Researcher: The target is the 50S ribosomal protein L38e from Pyrodictium: MPVELKSKDEFVKVLERSTECRVKLGYRRVDTEEGSKRIRVLKVKARTPRYLYTIVFDNVDEGIEFVKSIKDKCKNLVVLDNELQDKI

The starting nanobody is: QVQLVESGGGSVQAGGSLRLSCAASGYTYSIDYIAWFRQAPGKGDERVAVIDTYTGRTNYADSVKGRFTISQDNAKNTVYLQMNSLKPEDTALYYCASDGVDGNYEDVDNWGQGTQVTVSS

A model of the two together, with the target as the first chain:
Amino acid sequence: MPVELKSKDEFVKVLERSTECRVKLGYRRVDTEEGSKRIRVLKVKARTPRYLYTIVFDNVDEGIEFVKSIKDKCKNLVVLDNELQDKI
Amino acid sequence: QVQLVESGGGSVQAGGSLRLSCAASGYTYSIDYIAWFRQAPGKGDERVAVIDTYTGRTNYADSVKGRFTISQDNAKNTVYLQMNSLKPEDTALYYCASDGVDGNYEDVDNWGQGTQVTVSS
Repeated sequence: MPVELKSKDEFVKVLERSTECRVKLGYRRVDTEEGSKRIRVLKVKARTPRYLYTIVFDNVDEGIEFVKSIKDKCKNLVVLDNELQDKI
Repeated sequence: QVQLVESGGGSVQAGGSLRLSCAASGYTYSIDYIAWFRQAPGKGDERVAVIDTYTGRTNYADSVKGRFTISQDNAKNTVYLQMNSLKPEDTALYYCASDGVDGNYEDVDNWGQGTQVTVSS
């Protein structure tokens, strides 16, 4: 089942029981006075036997640095977007 | 390019059944989960069912529990929604979504255009 984590520290804790990490670009919807718009975000996902945990970075560069800092703790890191391949 | 295409909508009388399909294409990776949402006129989006495509685990809104069943055929990259004992209040545009964060429609990356379900009294 999908679950969002808001904290880097909580995400790192679930990595011990994760079997795979995924990194992708995606978006988050933001409602404005002029209507809805989508902002580009980085999503980092950790798959465990019961839950799929996701942490979201509104600052994509911060997210890339986070992934670099934790990638050796992922048993299998999968980068899902070609434009991220050169940065991670 | 990633696409989600819904089919199987239509008009039925109350008590009837319909089966919706959500076919996924253009993915270069396996999808983590698929959710079915519905939007009734003048109402917001309601998540009616979710399947974790890796584990096969499912979750349902209370309004449809016991009447709707979500299932998958991973060989065809397709997810189904079997809708039984339909009620007029089930009338809505039904659509599937993927690549979200916690199953909230606001954070999903991919949406289908939807298929209309109309249930008459």

Where do they meet?

Modeller: Mostly along the target's strands, which present basic R22, K24, R28, K43, K45 and R47, acidic E4, and a nonpolar patch of M1, P2 and L52. Numbering is sequential along each chain, with no antibody scheme. Every structure and effect here is a model's prediction, plausible but untested by experiment.

Researcher: Take the starting design as the reference, replaced whenever a mutant outranks it. What do the binder swaps T55S and V101I do?

Modeller: T55 in CDR2 grazes target R47 and P49, while V101 in CDR3 rests against target E4, K43, T54 and V56. The mutant ranks about the same. I101 keeps the same partners and S55 stays peripheral, so there seems to be room for isoleucine without any evident reward.

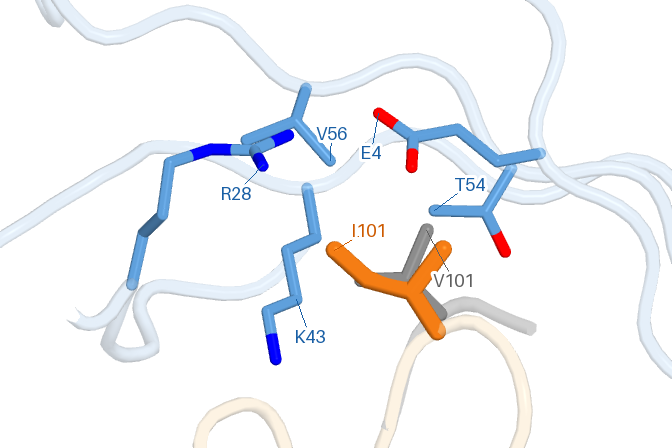
V101I near target E4, K43, T54 and V56, with the old side chain gray, the new one orange and target residues blue. Only one of the repeated predictions is pictured each time, with dashes for its possible hydrogen bonds; the description keeps to bonds found in a majority of the models.

Researcher: What about E106Q with V108F?

Modeller: Both sit in CDR3 and make backbone hydrogen bonds, E106 to target R29 and V108 to target R38. Predicted binding is essentially unchanged. Q106 keeps its bond, which needs no side-chain charge. F108 only brushes R38, but the backbone of binder D109 now bonds to that arginine, perhaps compensating.

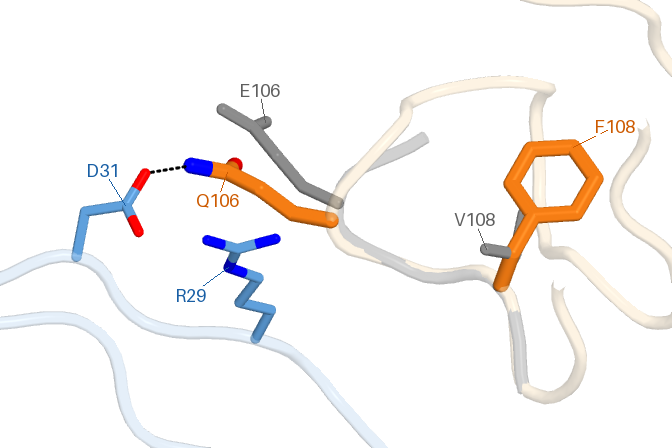
E106Q and V108F with target R29 and D31.

Researcher: And R57K with E106P?

Modeller: R57 in CDR2 lies against target M1, near the like charge of target R50, and E106 pairs with the backbone of target R29. This mutant is predicted to bind more weakly. Both new residues make only glancing contact, and binder G100 loses its hydrogen bond to target K45. Proline lacks an amide hydrogen and restricts the backbone, which may disturb the loop, though either swap could be responsible.

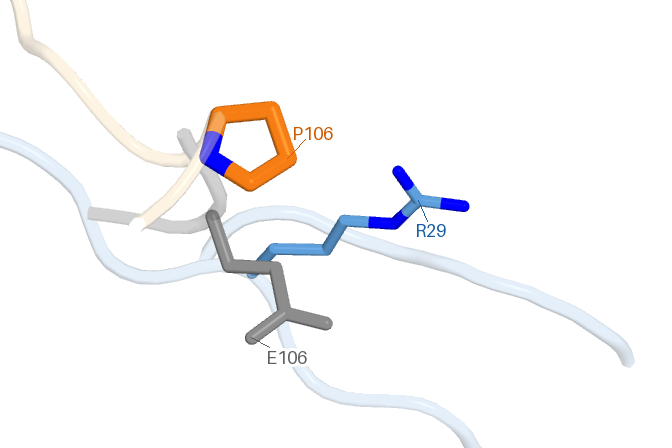
E106P beside target R29.

Researcher: How does D109E fare?

Modeller: D109 in CDR3 forms salt bridges with target K24 and K43, touches target G26 and hydrogen-bonds to the backbone of target Y27. The swap is expected to hurt. Glutamate keeps all of that, but binder V50, D99 and G100 lose contacts. Fitting the longer side chain probably shifts the rest of the interface.

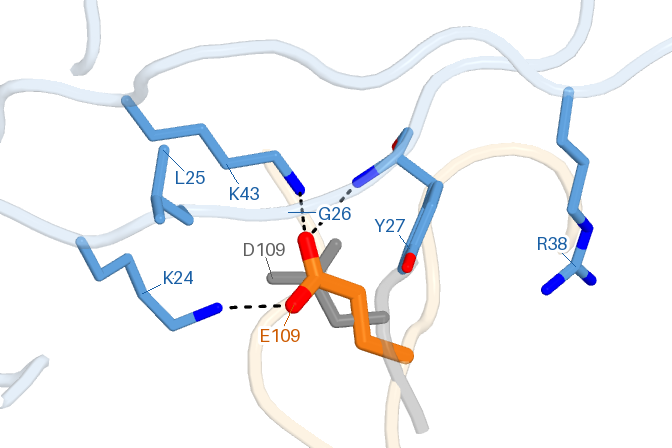
D109E among target K24, G26, Y27 and K43.

Researcher: What happens with D52E and D102A?

Modeller: D52 in CDR2 bonds to the backbone of target M1 and forms a salt bridge with target R47. D102 in CDR3 sits near the like charge of target E4. The mutant ranks lower. E52 still holds M1 but loses R47, and A102 has no lasting contact. The lost bridge may outweigh any relief from repulsion, but the two effects are not separated.

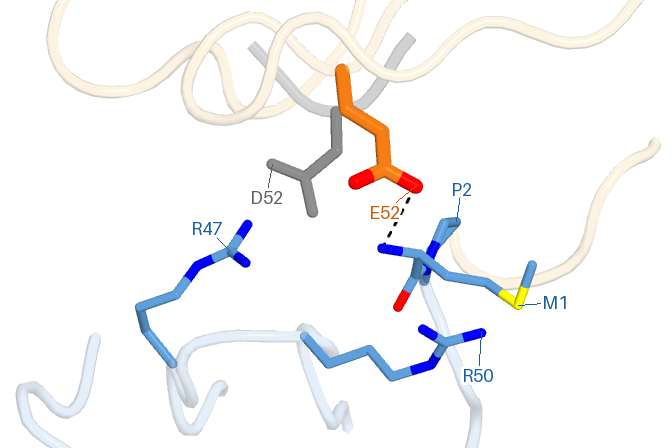
D52E with target M1, P2, R47 and R50.

Researcher: Suppose D52E comes with V50T instead.

Modeller: V50 in CDR2 leans on target M1, as D52 does. This is expected to be a much weaker binder, and it has no reliable modelled placement. A polar threonine beside the methionine might compound the longer acid's poor fit, but there are no contacts to check that against.

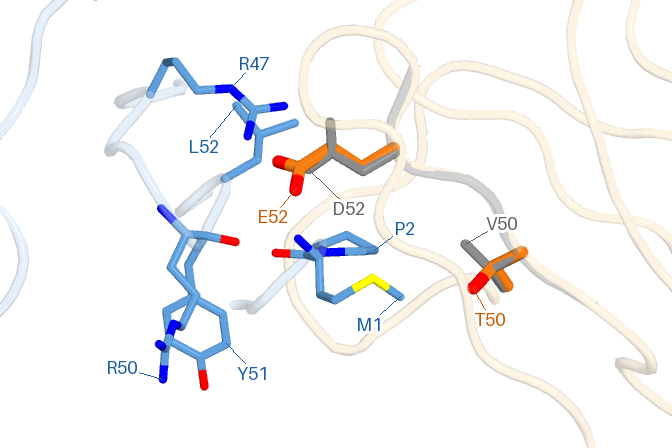
D52E and V50T laid onto the earlier design's pose, near target M1, P2, R47 and L52.

Researcher: What about R57D with D107Y?

Modeller: R57 touches target M1 near target R50. D107 in CDR3 forms a salt bridge with target R28 and a backbone bond to target K43, but lies close to target E4. The mutant is predicted to bind more tightly and becomes the reference. D57 skims target P49 and R50, while Y107 lies against target R28 and V56 and keeps the K43 bond. Each swap removes a like-charge pairing, so either could supply the gain.

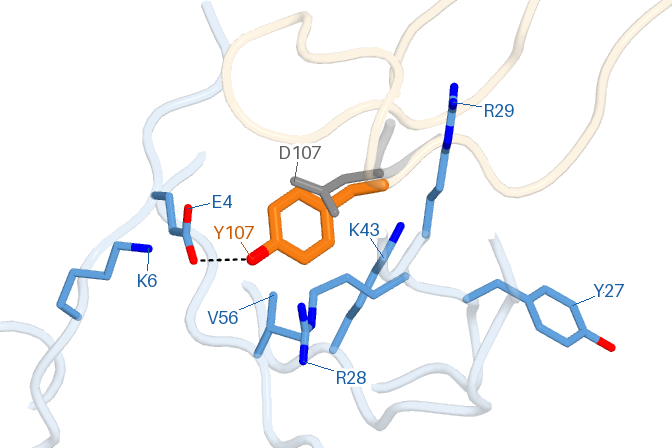
D107Y among target E4, R28, K43 and V56.

Researcher: With those two carried forward, what does G103K do?

Modeller: G103 in CDR3 scarcely reaches target P2. The mutant ranks level with the reference. The lysine finds no steady partner, which probably explains why it matters so little.

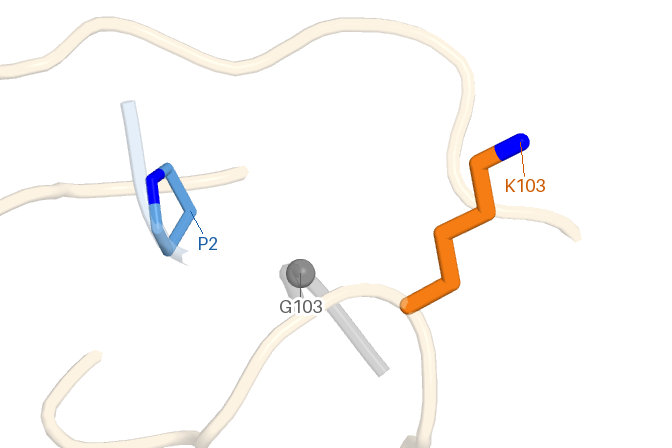
G103K near target P2.

Researcher: And D99Y?

Modeller: In the reference, D99 in CDR3 forms salt bridges with target K24 and K45, and its backbone bonds to target K43. The swap is predicted to diminish binding sharply, leaving the complex with no dependable arrangement. A bulky, neutral ring is presumably a poor substitute for a small acid between lysines.

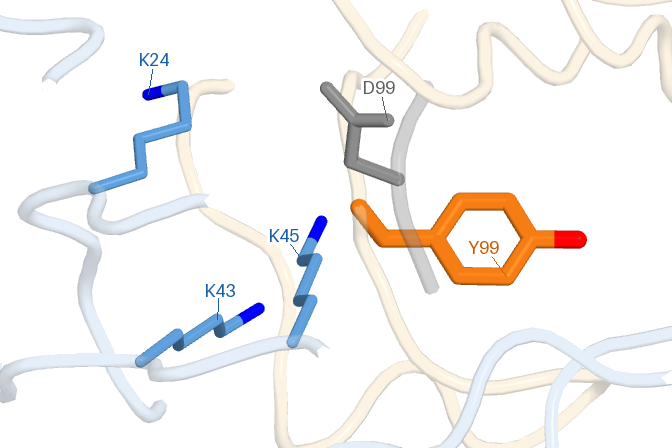
D99Y with target K24, K43 and K45.

Researcher: How about D32W?

Modeller: D32 in CDR1 pairs with the charges of target R22 and K45 and touches target L52. Expected binding stays about the same. Tryptophan gives up the salt bridges but spreads across target E20, R22, R47 and L52, so broader packing seems to offset the lost attraction.

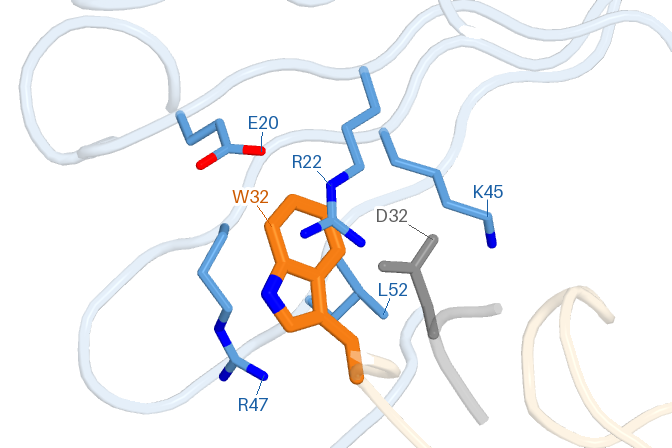
D32W among target E20, R22, K45, R47 and L52.

Researcher: What comes of T58Y with Y107W?

Modeller: T58 in CDR2 just reaches target M1, and Y107 rests on target R28 and V56. This mutant is expected to be a weaker binder. Y58 makes no stable contact, and W107 adds target V41, while several CDR1 hydrogen bonds disappear. Those also vanish in the neutral G103K and D32W mutants, so the contacts do not clearly explain the drop.

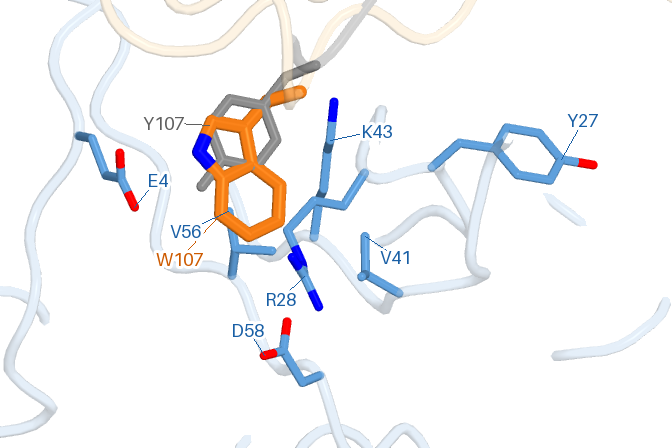
Y107W near target R28, V41, K43 and V56.

Researcher: And G103M with D109F?

Modeller: G103 lies at the edge of target P2, while D109 bridges target K24 and K43 and hydrogen-bonds with target Y27 and R38. The mutant ranks far lower, with no trustworthy position on the target. Since position 103 tolerates lysine and position 109 suffers even from glutamate, the likelier cause is the phenylalanine, which can pair with neither target lysine's charge. Neither swap is seen alone, however.

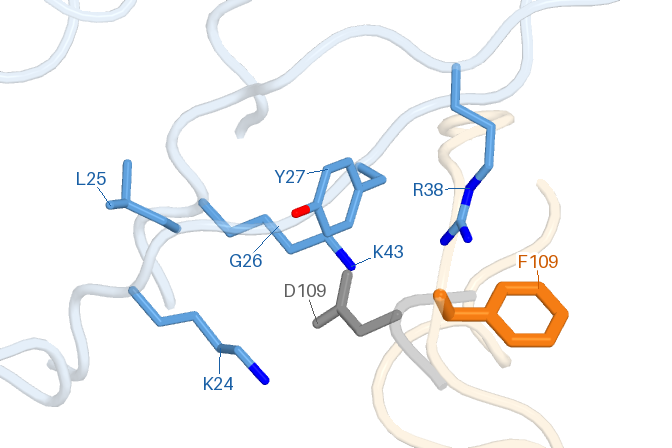
D109F laid onto the earlier design's pose, among target K24, Y27, R38 and K43.

Researcher: What does Y33F do?

Modeller: Y33 in CDR1 covers target M1, P2 and L52 and hydrogen-bonds to the M1 backbone. Removing its hydroxyl is predicted to boost binding, and F33 joins the reference. The ring keeps its packing, and binder V101 gains a backbone pairing with target E4. This nonpolar patch apparently needs only the ring, and losing the hydroxyl may let CDR3 settle closer.

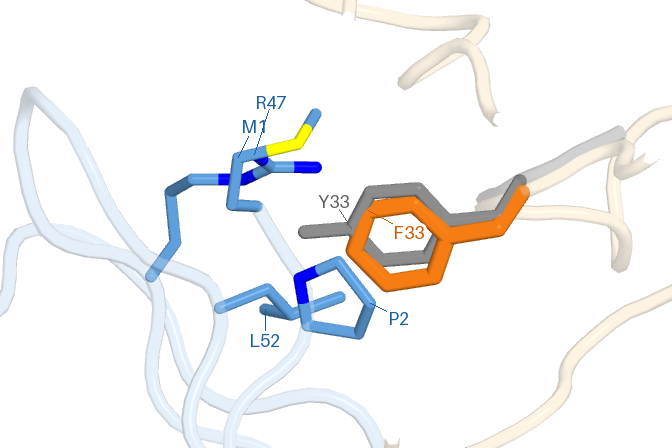
Y33F with target M1, P2, R47 and L52.

Researcher: How does V108A fare?

Modeller: In this reference, V108 has only light contact with target Y27 and R38. The mutant is predicted to bind more weakly. Alanine still skims target Y27 but no longer reaches R38. So small a change in contacts hardly accounts for the result, although the branched valine may help hold CDR3 in shape.

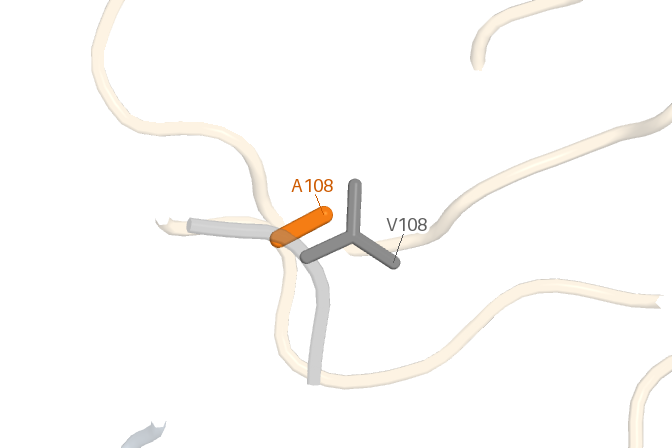
V108A, with no target residue close enough to be drawn.

Researcher: What about G100P with Y107P?

Modeller: G100 in CDR3 grazes target P2, and Y107 lies on target R28 and V56, with its backbone bonded to target K43. The ranking is much the same. P100 remains marginal, while P107 keeps only R28. Binder E106 loses contacts with target R28 and R29, and binder D102 now presses on target E4. A stiffer loop might offset the losses, and the tyrosine at 107 appears dispensable, at least in this pairing.

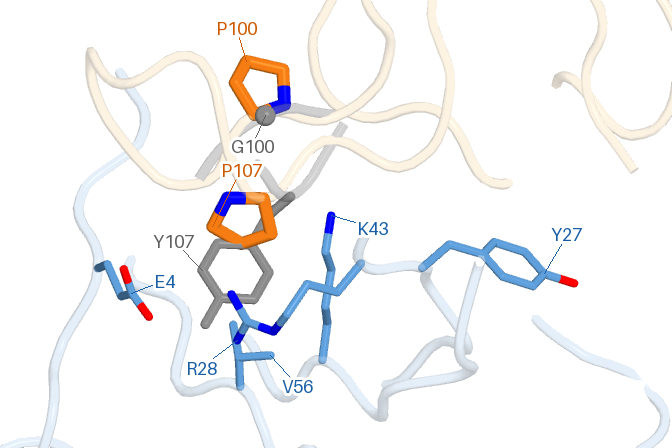
Y107P and G100P near target E4, R28, K43 and V56.

Researcher: What happens with Y105M and Y107D?

Modeller: Y105 in CDR3 leans on target R29, and Y107 covers target R28 and V56. This is expected to be a stronger binder, and both swaps enter the reference. M105 only brushes target P2. D107, the starting residue, recovers its salt bridge to R28, keeps the bond to target K43 and adds one to the R29 backbone, despite sitting near target E4 again. Methionine may let the loop place that aspartate better, but the credit cannot be divided. The reversal also suggests that R57D mattered in the earlier gain.

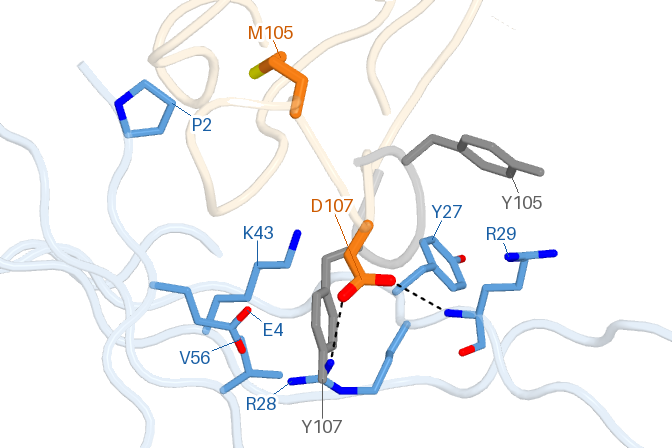
Y107D and Y105M with target P2, E4, R28, R29 and K43.

Researcher: And D109I?

Modeller: D109 still bridges target K24 and K43, touches target G26 and bonds to the backbone of target Y27. The swap is expected to hurt badly, and no convincing complex emerges. Isoleucine offers neither a charge nor a side-chain hydrogen bond. Together with the glutamate and phenylalanine mutants, this suggests that the position needs both the charge and the short reach of aspartate.

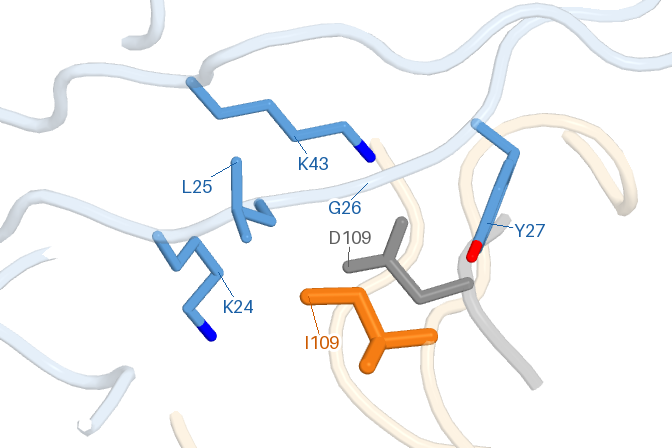
D109I among target K24, G26, Y27 and K43.

Researcher: What about the binder swaps Y27W and T55K?

Modeller: Binder Y27 in CDR1 rests against target L80, and T55 sits at the fringe of target R47 and P49. The mutant is predicted to bind far more weakly. W27 largely loses L80, although K55 bonds to the P49 backbone and binder D32 gains a salt bridge with R47. The lost packing, or a new positive charge near target R47 and R50, could outweigh those additions.

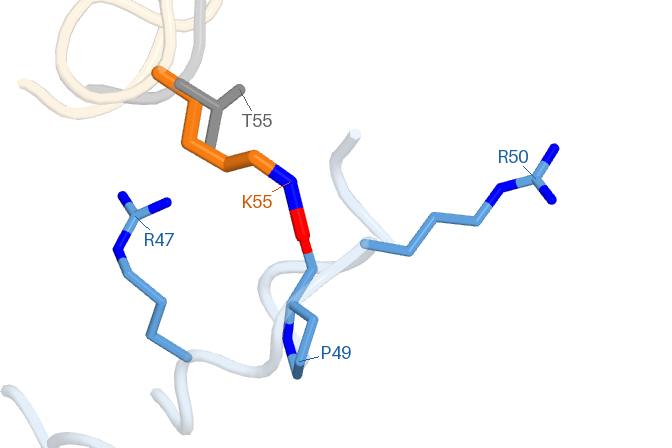
T55K beside target R47, P49 and R50.

Researcher: Which design ranks highest overall?

Modeller: The one carrying Y33F, R57D and Y105M, with position 107 back at aspartate. It ranks far above the starting design, and its interface is predicted with confidence. Its sequence is: QVQLVESGGGSVQAGGSLRLSCAASGYTYSIDFIAWFRQAPGKGDERVAVIDTYTGDTNYADSVKGRFTISQDNAKNTVYLQMNSLKPEDTALYYCASDGVDGNMEDVDNWGQGTQVTVSS

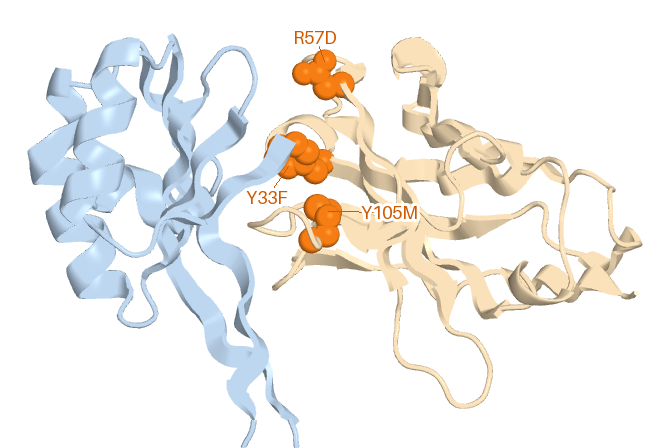
The whole final complex, with the target pale blue, the binder pale orange and the side chains that differ from the start as orange spheres.

Researcher: So what does this target want from a binder?

Modeller: The predictions favor short acids facing its basic strands. The clearest cases are binder D109, between target K24 and K43, and binder D99, between target K24 and K45. Binder D52 pairs with target R47, and both mutants that lengthen it rank lower. Binder D32 and D107 add further salt bridges, though those positions can trade charge for packing.

They also favor a plain aromatic ring at binder position 33 over target M1, P2 and L52, and a branched nonpolar residue at 101 against target E4, K43 and T54. Backbone hydrogen bonds along CDR3 help tie that loop to the target's strands, and position 108 seems to want more bulk than alanine.

The changes to avoid, on these predictions, are bulky neutral residues at binder positions 99 or 109, glutamate at 109 and probably at 52, and possibly positive charge in CDR2 near target R47 and R50.